Side-chain requirements of a minibinder directed at a Corynebacterium HNH endonuclease

A tryptophan near the end of the target chain, lying against two helices of the binder, was the most distinctive residue of the site examined here. The target was an HNH endonuclease from Corynebacterium, possibly a single domain of it, and the binder was a helical minibinder of 81 residues. All structures and effects described here were predicted by a structural model and, although plausible, have not been verified by experiment.

Target sequence: MPHDVASKVVGRAGTLCEALPPASHCTGTAEVLHHRHLRSQGGKDTPSNLVHICTRCHDWIHNNPKDAADLGLIITRGRPSEKTKILRRSRWVTLSDDGEITPAGASEKASVVDQIDWGETTKWQL

Starting binder sequence: NRLAREIQAIVQAMIAKIDDQPENVRRAVERLAEAKTIKEKHKTGLELAEALKPYTSDDAKIIATHLKIFFRKLKELAAQQ

Predicted starting complex, target first:
């Protein structure tokens, strides 16, 4: 990994984990660089594709890929990482390749709730 | 049970976002947090989803995303029984 990319991501994180998925038991301390779009799948070493996170969050992400994708911690559909929002420290943001963080609260769609599959959710009975 | 603990953690993440929510959303999250059985969690989860529909604030969208994950985990838990 280019040293200047790693330095930007580490500096952006400021020693604190950039994730916080529920149930990860996050330790708070950034320890590893995680590729949102995996390098093996063509993911780039860019500040928008990397997050500095604790090892517990890293393990959770890899054990829960669908959930991680909903949080933008995994990119599986070929969207550019700069345009794919991520839940970073409990805020929706986009990350730029120059190391900036931009709020991304408003989606291009009307509401995230409109994307819940109500048919699937309402069909199962206990 | 890992799934039960994960579900509880997701509910706590929603609770962390309710302070600035409309009262109907706040109460729906609180009722979800009080639900004990899978059936109760499913019912109260659907009530929360309905309550969220008119809102587009950042925190409402975060709650909605957590609710999507909550339903996925709850379905997995129900399938174990």
């Amino acid at each position: 990994m280019p040293h200047d990319v790693a330095s930007k991501v580490v500096g952006r994180a400021g020693t604190l984990c950039e994730a916080l998925p529920p149930a990860s038991h996050c330790t708070g301390t950034a320890e590893v660089l995680h590729h949102r779009h995996l390098r093996s799948q063509g993911g780039k070493d860019t500040p928008s594709n990397l997050v500095h996170i604790c090892t517990r969050c890293h393990d959770w992400i890899h054990n829960n890929p669908k959930d991680a994708a909903d949080l933008g911690l995994i990119i599986t559909r070929g969207r550019p990482s700069e345009k794919t929002k991520i839940l970073r420290r409990s805020r929706w943001v986009t990350l730029s390749d120059d190391g900036e963080i931009t709020p991304a609260g408003a989606s291009e769609k009307a509401s995230v709730v409109d994307q819940i599959d109500w048919g699937e959710t309402t069909k199962w009975q206990l | 049970n890992r799934l039960a603990r994960e579900i509880q953690a997701i509910v706590q993440a929603m609770i962390a976002k309710i302070d600035d929510q409309p009262e109907n959303v706040r109460r729906a999250v609180e009722r979800l947090a009080e639900a004990k059985t899978i059936k109760e969690k499913h019912k109260t989860g659907l009530e929360l989803a309905e309550a969220l529909k008119p809102y587009t604030s950042d925190d409402a969208k975060i709650i909605a995303t957590h609710l999507k994950i909550f339903f996925r985990k709850l379905k997995e838990l129900a399938a174990q029984q």

In the starting model, that tryptophan, W124, met H42 of binder helix 3 and L74, K75 and A78 of helix 4. Helix 4 also laid I62 and T65 against target W92, and presented K68, R72 and K73 to an acidic patch formed by target D67 and D70. Helix 1 rested on target P22 and A23. Each variant was made from the best design so far, termed the baseline, and compared with it. All mutations were in the binder.

The predicted interface after K53L and T65D was far less stable. K53 in helix 3 had rested on target V113, and T65 on target D70 and W92, but the variant could not be placed reliably. An aspartate beside D70 may have been repelled, although its effect could not be separated from that of K53L.

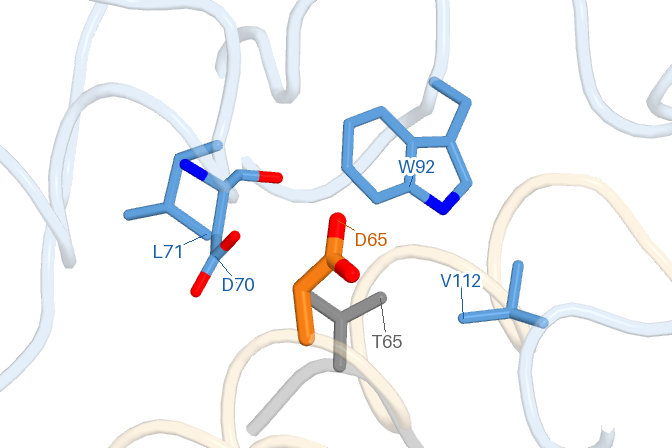
T65D overlaid on the earlier pose near target D70, L71, W92 and V112, with the old side chain gray, the new one orange and target residues blue. These views use one predicted model apiece and draw its polar contacts as dashes; the text follows the consensus of the predictions, so the two can differ.

K53T alone rendered the binder far less potent in the prediction. No dependable binding arrangement remained once the lysine against target V113 was replaced. Lysine offers a long, flexible hydrocarbon stem with a charged tip, and the shorter, branched threonine, like leucine before it, may have been unable to serve the same role.

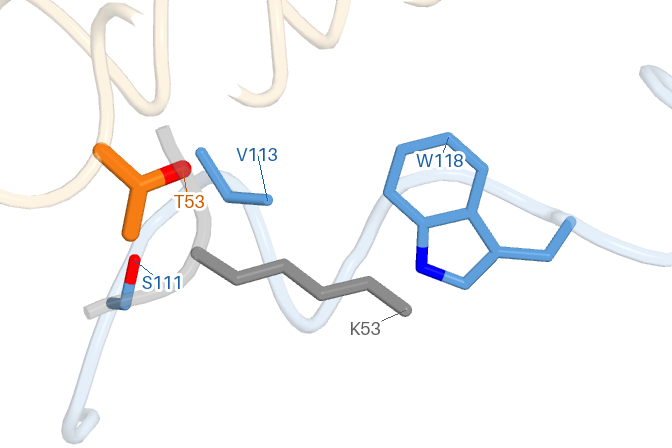
K53T overlaid on the earlier pose, with target S111, V113 and W118.

When the binder was modified through T65Y, its predicted affinity fell sharply. Threonine had fitted against target D70 and W92, whereas tyrosine left the binder without a well-defined position. Taken with T65D, this suggested a confined site suited to a small, uncharged side chain.

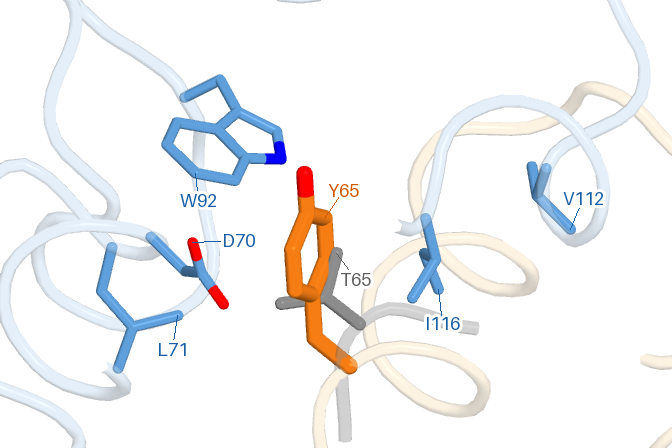
T65Y with target D70, L71, W92, V112 and I116.

After H42Y and R72Y, the modelled interface was much less stable. H42 had lain against target W124 and L126, while R72 had touched target K66 and formed salt bridges with D67 and D70. Neither tyrosine could be located with confidence. Loss of charge at the acidic patch was a reasonable explanation, but the larger ring at position 42 may also have contributed.

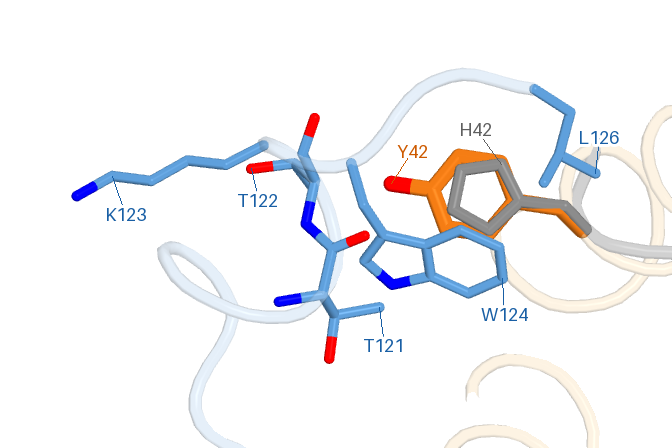
H42Y overlaid on the earlier pose, with target T122, W124 and L126 among its neighbours.

A49I made the binder more potent in the model. The alanine in helix 3 had only grazed target V113, whereas isoleucine packed against both V113 and W118, probably filling a hydrophobic space that a methyl group left open. Elsewhere, binder I38 reached target W124, H42 formed a hydrogen bond to the backbone of target T122, and K61 met target Q115. This variant became the baseline.

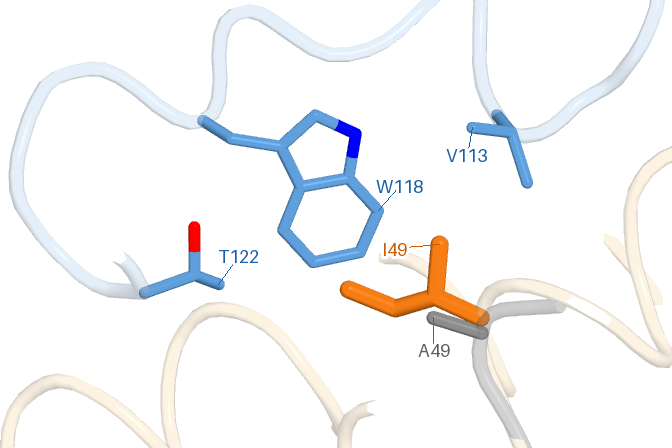
A49I with target V113, W118 and T122.

With A60M and L74F, the computed affinity dropped steeply. In helix 4, A60 had sat against target V112 and L74 against target W124, and the variant gave no trustworthy complex. Both mutations added bulk where contact already existed, so crowding at either site was a possible cause.

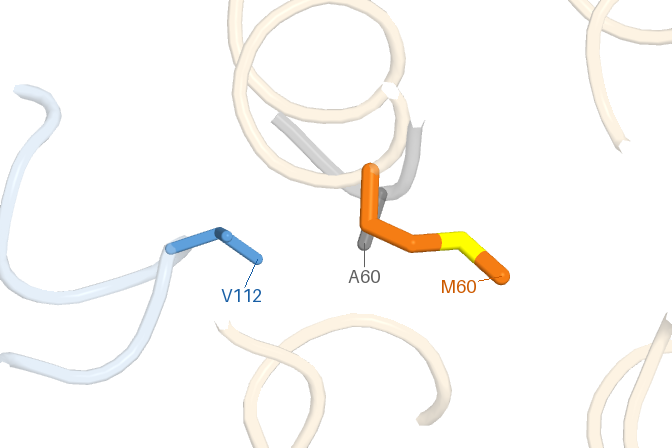
A60M overlaid on the earlier pose, beside target V112.

The interface after I62M and R72Q was predicted to be far less stable. I62 had packed against target L87 and W92, and R72 had paired with target D67 and D70, but the new contacts could not be established. Neutral glutamine cannot form salt bridges, which again pointed to the charge at position 72, although the flexible methionine could have shared responsibility.

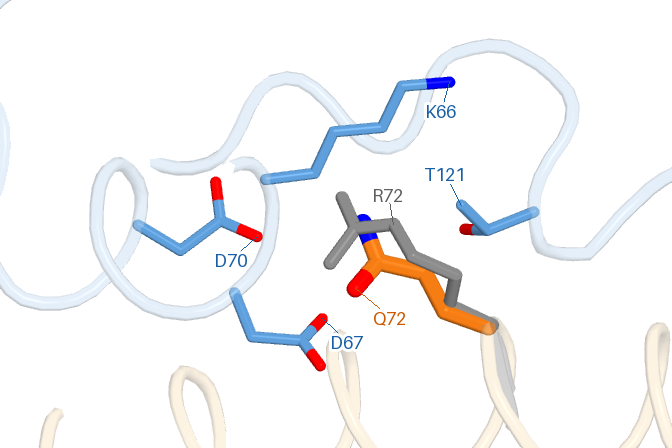
R72Q overlaid on the earlier pose, with target K66, D67, D70 and T121.

T56Y left the binder with much lower predicted potency. T56, in the loop between helices 3 and 4, had only brushed the target stretch from E108 to V112, yet the tyrosine variant had no convincing placement. Light contact did not necessarily mean free space, and the loop may have run too close to the target to admit an aromatic ring.

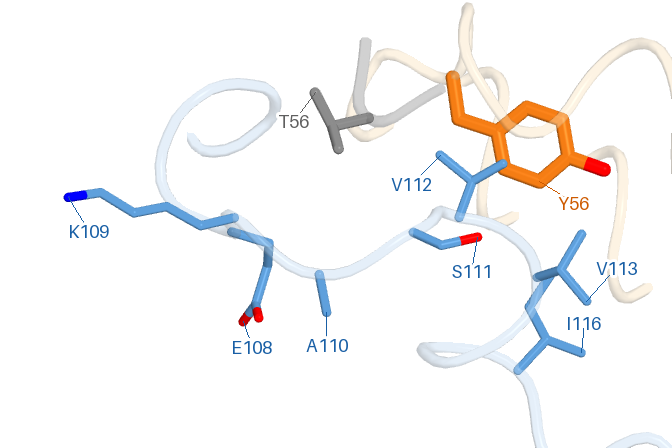
T56Y overlaid on the earlier pose, with target E108 through V113 and I116.

Modification through K73H caused a large fall in expected affinity. K73 had formed a hydrogen bond with target N64 and a salt bridge with target D67, and with histidine the binding geometry became uncertain. Being shorter and mostly uncharged at neutral pH, histidine was probably unable to maintain these interactions.

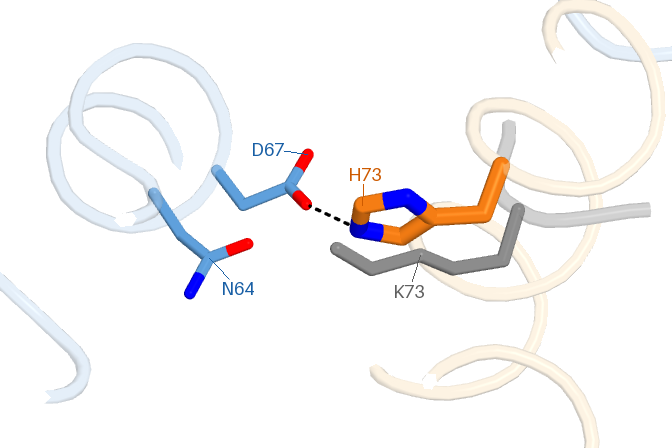
K73H with target N64 and D67.

Following D58V and I69R, the computed interface was far less stable. D58, at the start of helix 4, had contacted target W92 and G105, and I69 had lain against target D67 and L71. No reliable complex emerged. Despite the acidic residues nearby, arginine may have suited the nonpolar contact with L71 poorly, though the loss of D58 was an equally open explanation.

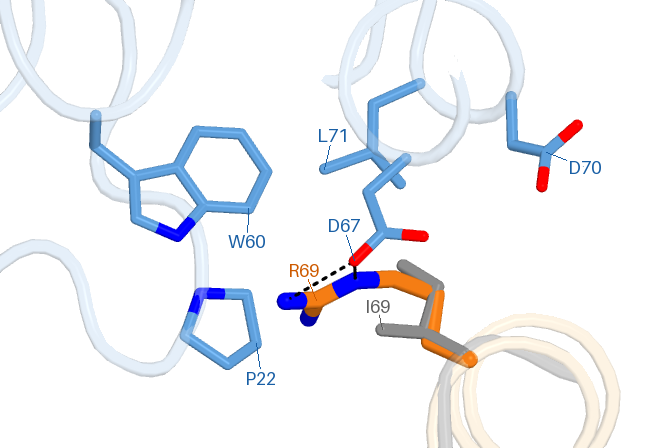
I69R with target P22, W60, D67, D70 and L71.

Y55E rendered the binder neither more nor less potent in the prediction. This loop residue bonded to target V112 from backbone to backbone, an interaction that glutamate preserved. Binder H42 lost its contact with target L126 without evident cost, and the baseline was retained.

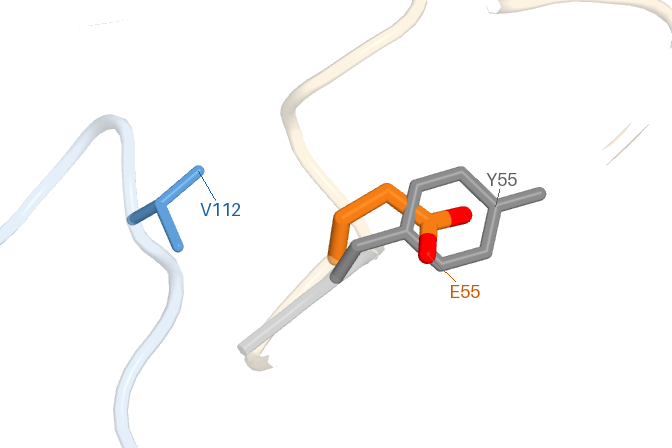
Y55E beside target V112.

When Y55R was introduced, the predicted affinity held steady. The backbone hydrogen bond to target V112 persisted, and binder T56 gained packing against target E108 and a hydrogen bond to its backbone. Tolerance of either charge implied that the side chain at position 55 mattered little. The mutation was not carried forward.

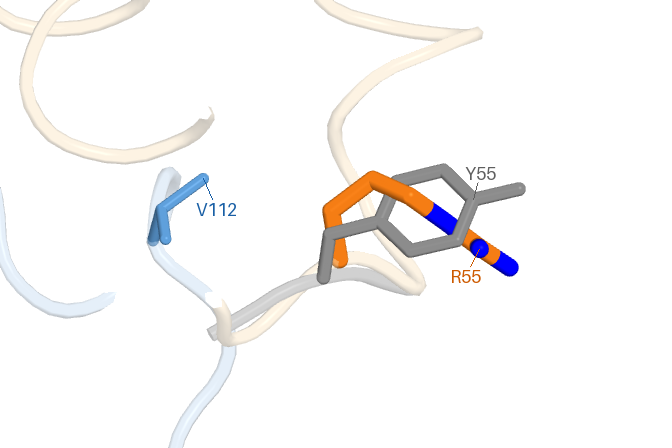
Y55R beside target V112.

The modelled interface after I49M and K61L was more stable. Methionine kept the contacts of isoleucine with target V113 and W118. K61, in helix 4, had touched target V112 and hydrogen-bonded to Q115, but it had also lain near the like charge of target K85. Leucine instead settled among target W92, A106, V112 and I116. Relief of repulsion and better hydrophobic packing offered a likely explanation, although this variant did not separate the mutations. Binder T56 also met target E108, D58 bonded to the backbone of target A106, and F71 reached target W118, while H42 lost its bond to target T122. Both mutations entered the baseline.

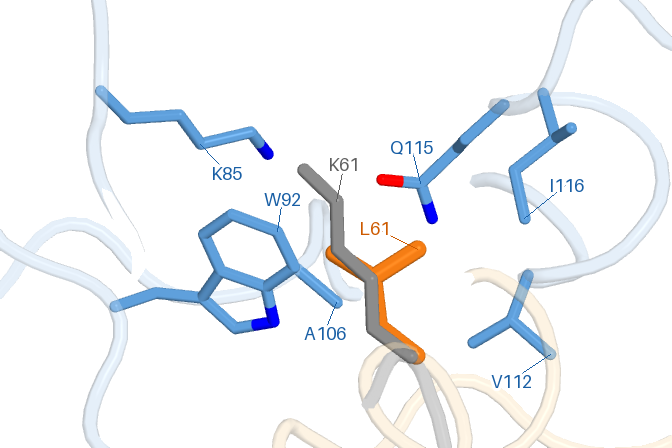
K61L with target K85, W92, A106, V112, Q115 and I116.

H42K and E76K together made the binder more potent in the prediction. Histidine had packed against target W124 and L126, whereas lysine stayed against W124 and donated hydrogen bonds to the target backbone at T122 and W124. A flexible chain ending in an amine is well suited to reaching backbone carbonyls. Position 76, in helix 4, made no persistent target contact before or after, but its charge reversal could have acted at a distance, so the gain could not be assigned to H42K alone. Both were carried forward.

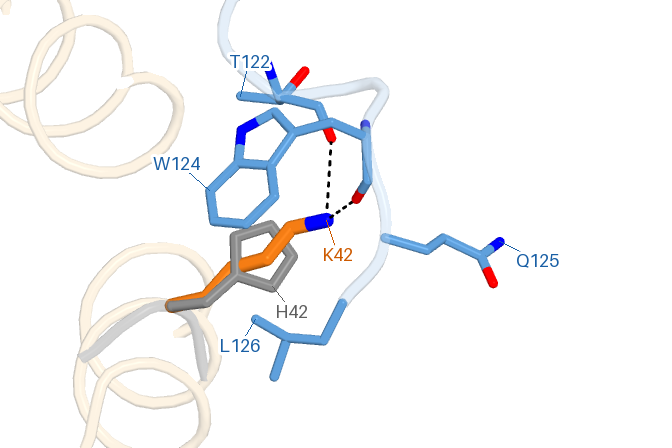
H42K with target T122, W124, Q125 and L126.

With L46E and I62V, the expected affinity was essentially unchanged. Glutamate gave up the contact that L46, in helix 3, had made with target T122, and valine kept target L87 but no longer reached W92. Binder I38 lost target W124, and K42 lost its bond to T122. In helix 1, however, A13 and K17 gained contacts with target P22 and S90 respectively, which may have offset the losses. The baseline stayed as it was.

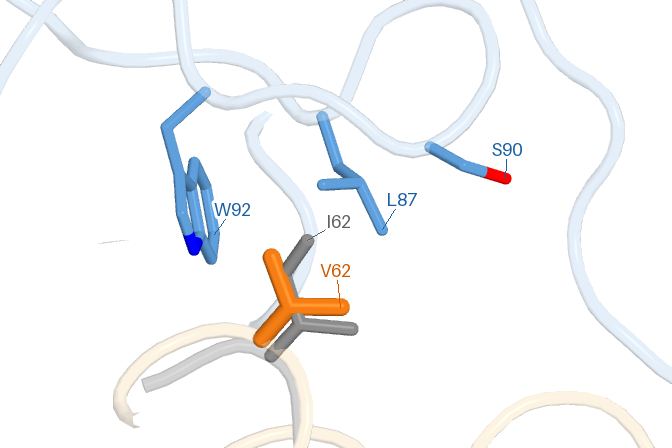
I62V with target L87, S90 and W92.

After M49I and Y55L, the interface was predicted to be about as stable as before. Isoleucine still packed against target V113 and W118, and L55 kept the backbone bond to target V112. Binder A13 gained target P22, while K42 lost its bond to target T122. Neither mutation was adopted, but the apparent equivalence of isoleucine and methionine suggested that K61L had supplied the earlier gain made alongside I49M.

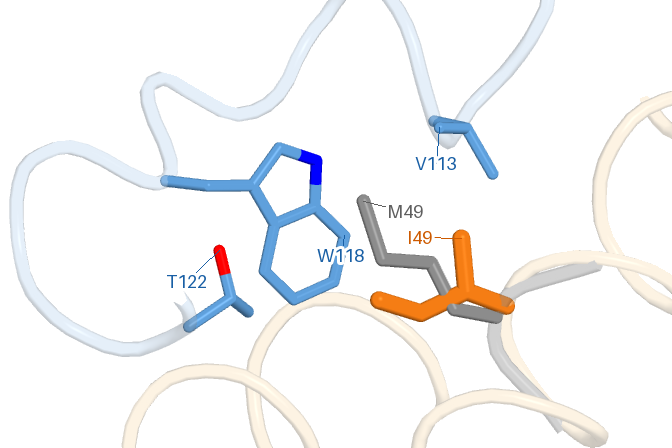
M49I with target V113, W118 and T122.

D58L and R72Q rendered the binder far less potent in the model. D58 had touched target G105 and bonded to the backbone of A106, whereas leucine only skimmed target R88, R91 and I101. Q72 retained target T121 but lost K66 and the salt bridges with D67 and D70. The whole binder shifted, so that helix 1 lost contacts with target P22 and A23, while T56 met target K109 and A110 and L61 met target R91. The original polar interactions may have held helix 4 in register, though neither position was ever mutated alone.

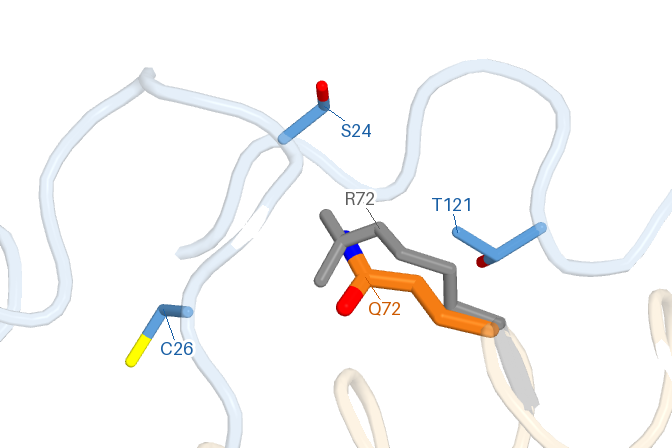
R72Q with the old binder overlaid on the new pose, near target S24, C26 and T121.

When the binder was modified through Y55L alone, its computed affinity held steady. The backbone bond to target V112 survived, and binder A13 gained contact with target P22. Leucine thus behaved like glutamate and arginine, as expected of a position that acted through its main chain, and it was not retained.

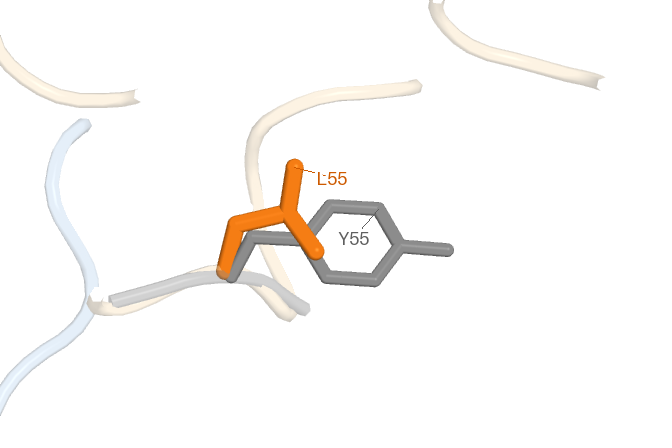
Y55L, with no target residue near enough to be drawn.

The best design overall was the baseline established by H42K and E76K. It differed from the start by H42K, A49M, K61L and E76K, was predicted to bind far better, and had a confidently modelled interface.

Final binder sequence: NRLAREIQAIVQAMIAKIDDQPENVRRAVERLAEAKTIKEKKKTGLELMEALKPYTSDDALIIATHLKIFFRKLKKLAAQQ

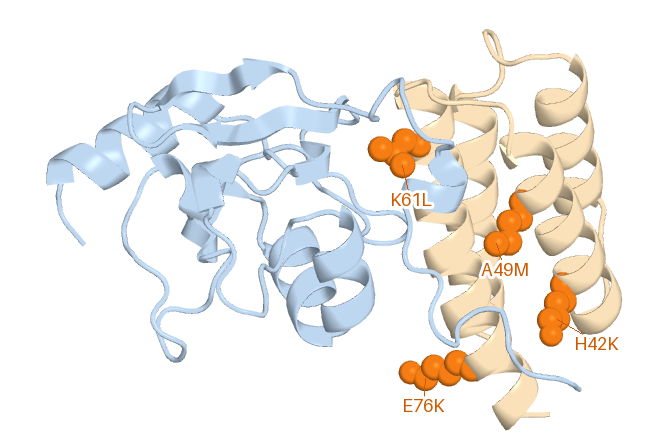
The final complex, with the target pale blue, the binder pale orange and the side chains that differ from the start shown as orange spheres.

Taken together, the predictions favored a binder that matched the hydrophobic and acidic parts of this target separately. The hydrophobic part was best served by medium-sized aliphatic residues: isoleucine or methionine at binder position 49 against target V113 and W118, and leucine at 61 among target W92, V112 and I116, where a lysine had faced target K85. At target D67 and D70, the favored designs kept the long, positive side chains of K68, R72 and K73, with nonpolar I69 between them, and the most direct evidence was for K73. Around target W124, they combined packing from I38 and L74 with a lysine at 42 that reached the target backbone, introduced together with K76.

The predictions disfavored bulky rings at binder positions 56 and 65, threonine in place of K53, and histidine in place of K73. With less certainty, because the mutations came in pairs, they also disfavored replacing D58 or R72, placing charge at 65 or 69, and enlarging A60 or L74. Position 55 accepted every side chain tried. Added hydrophobic bulk was thus favored where it appeared to fill an open space, provided that the close-fitting small residues and the salt bridges of helix 4 were preserved.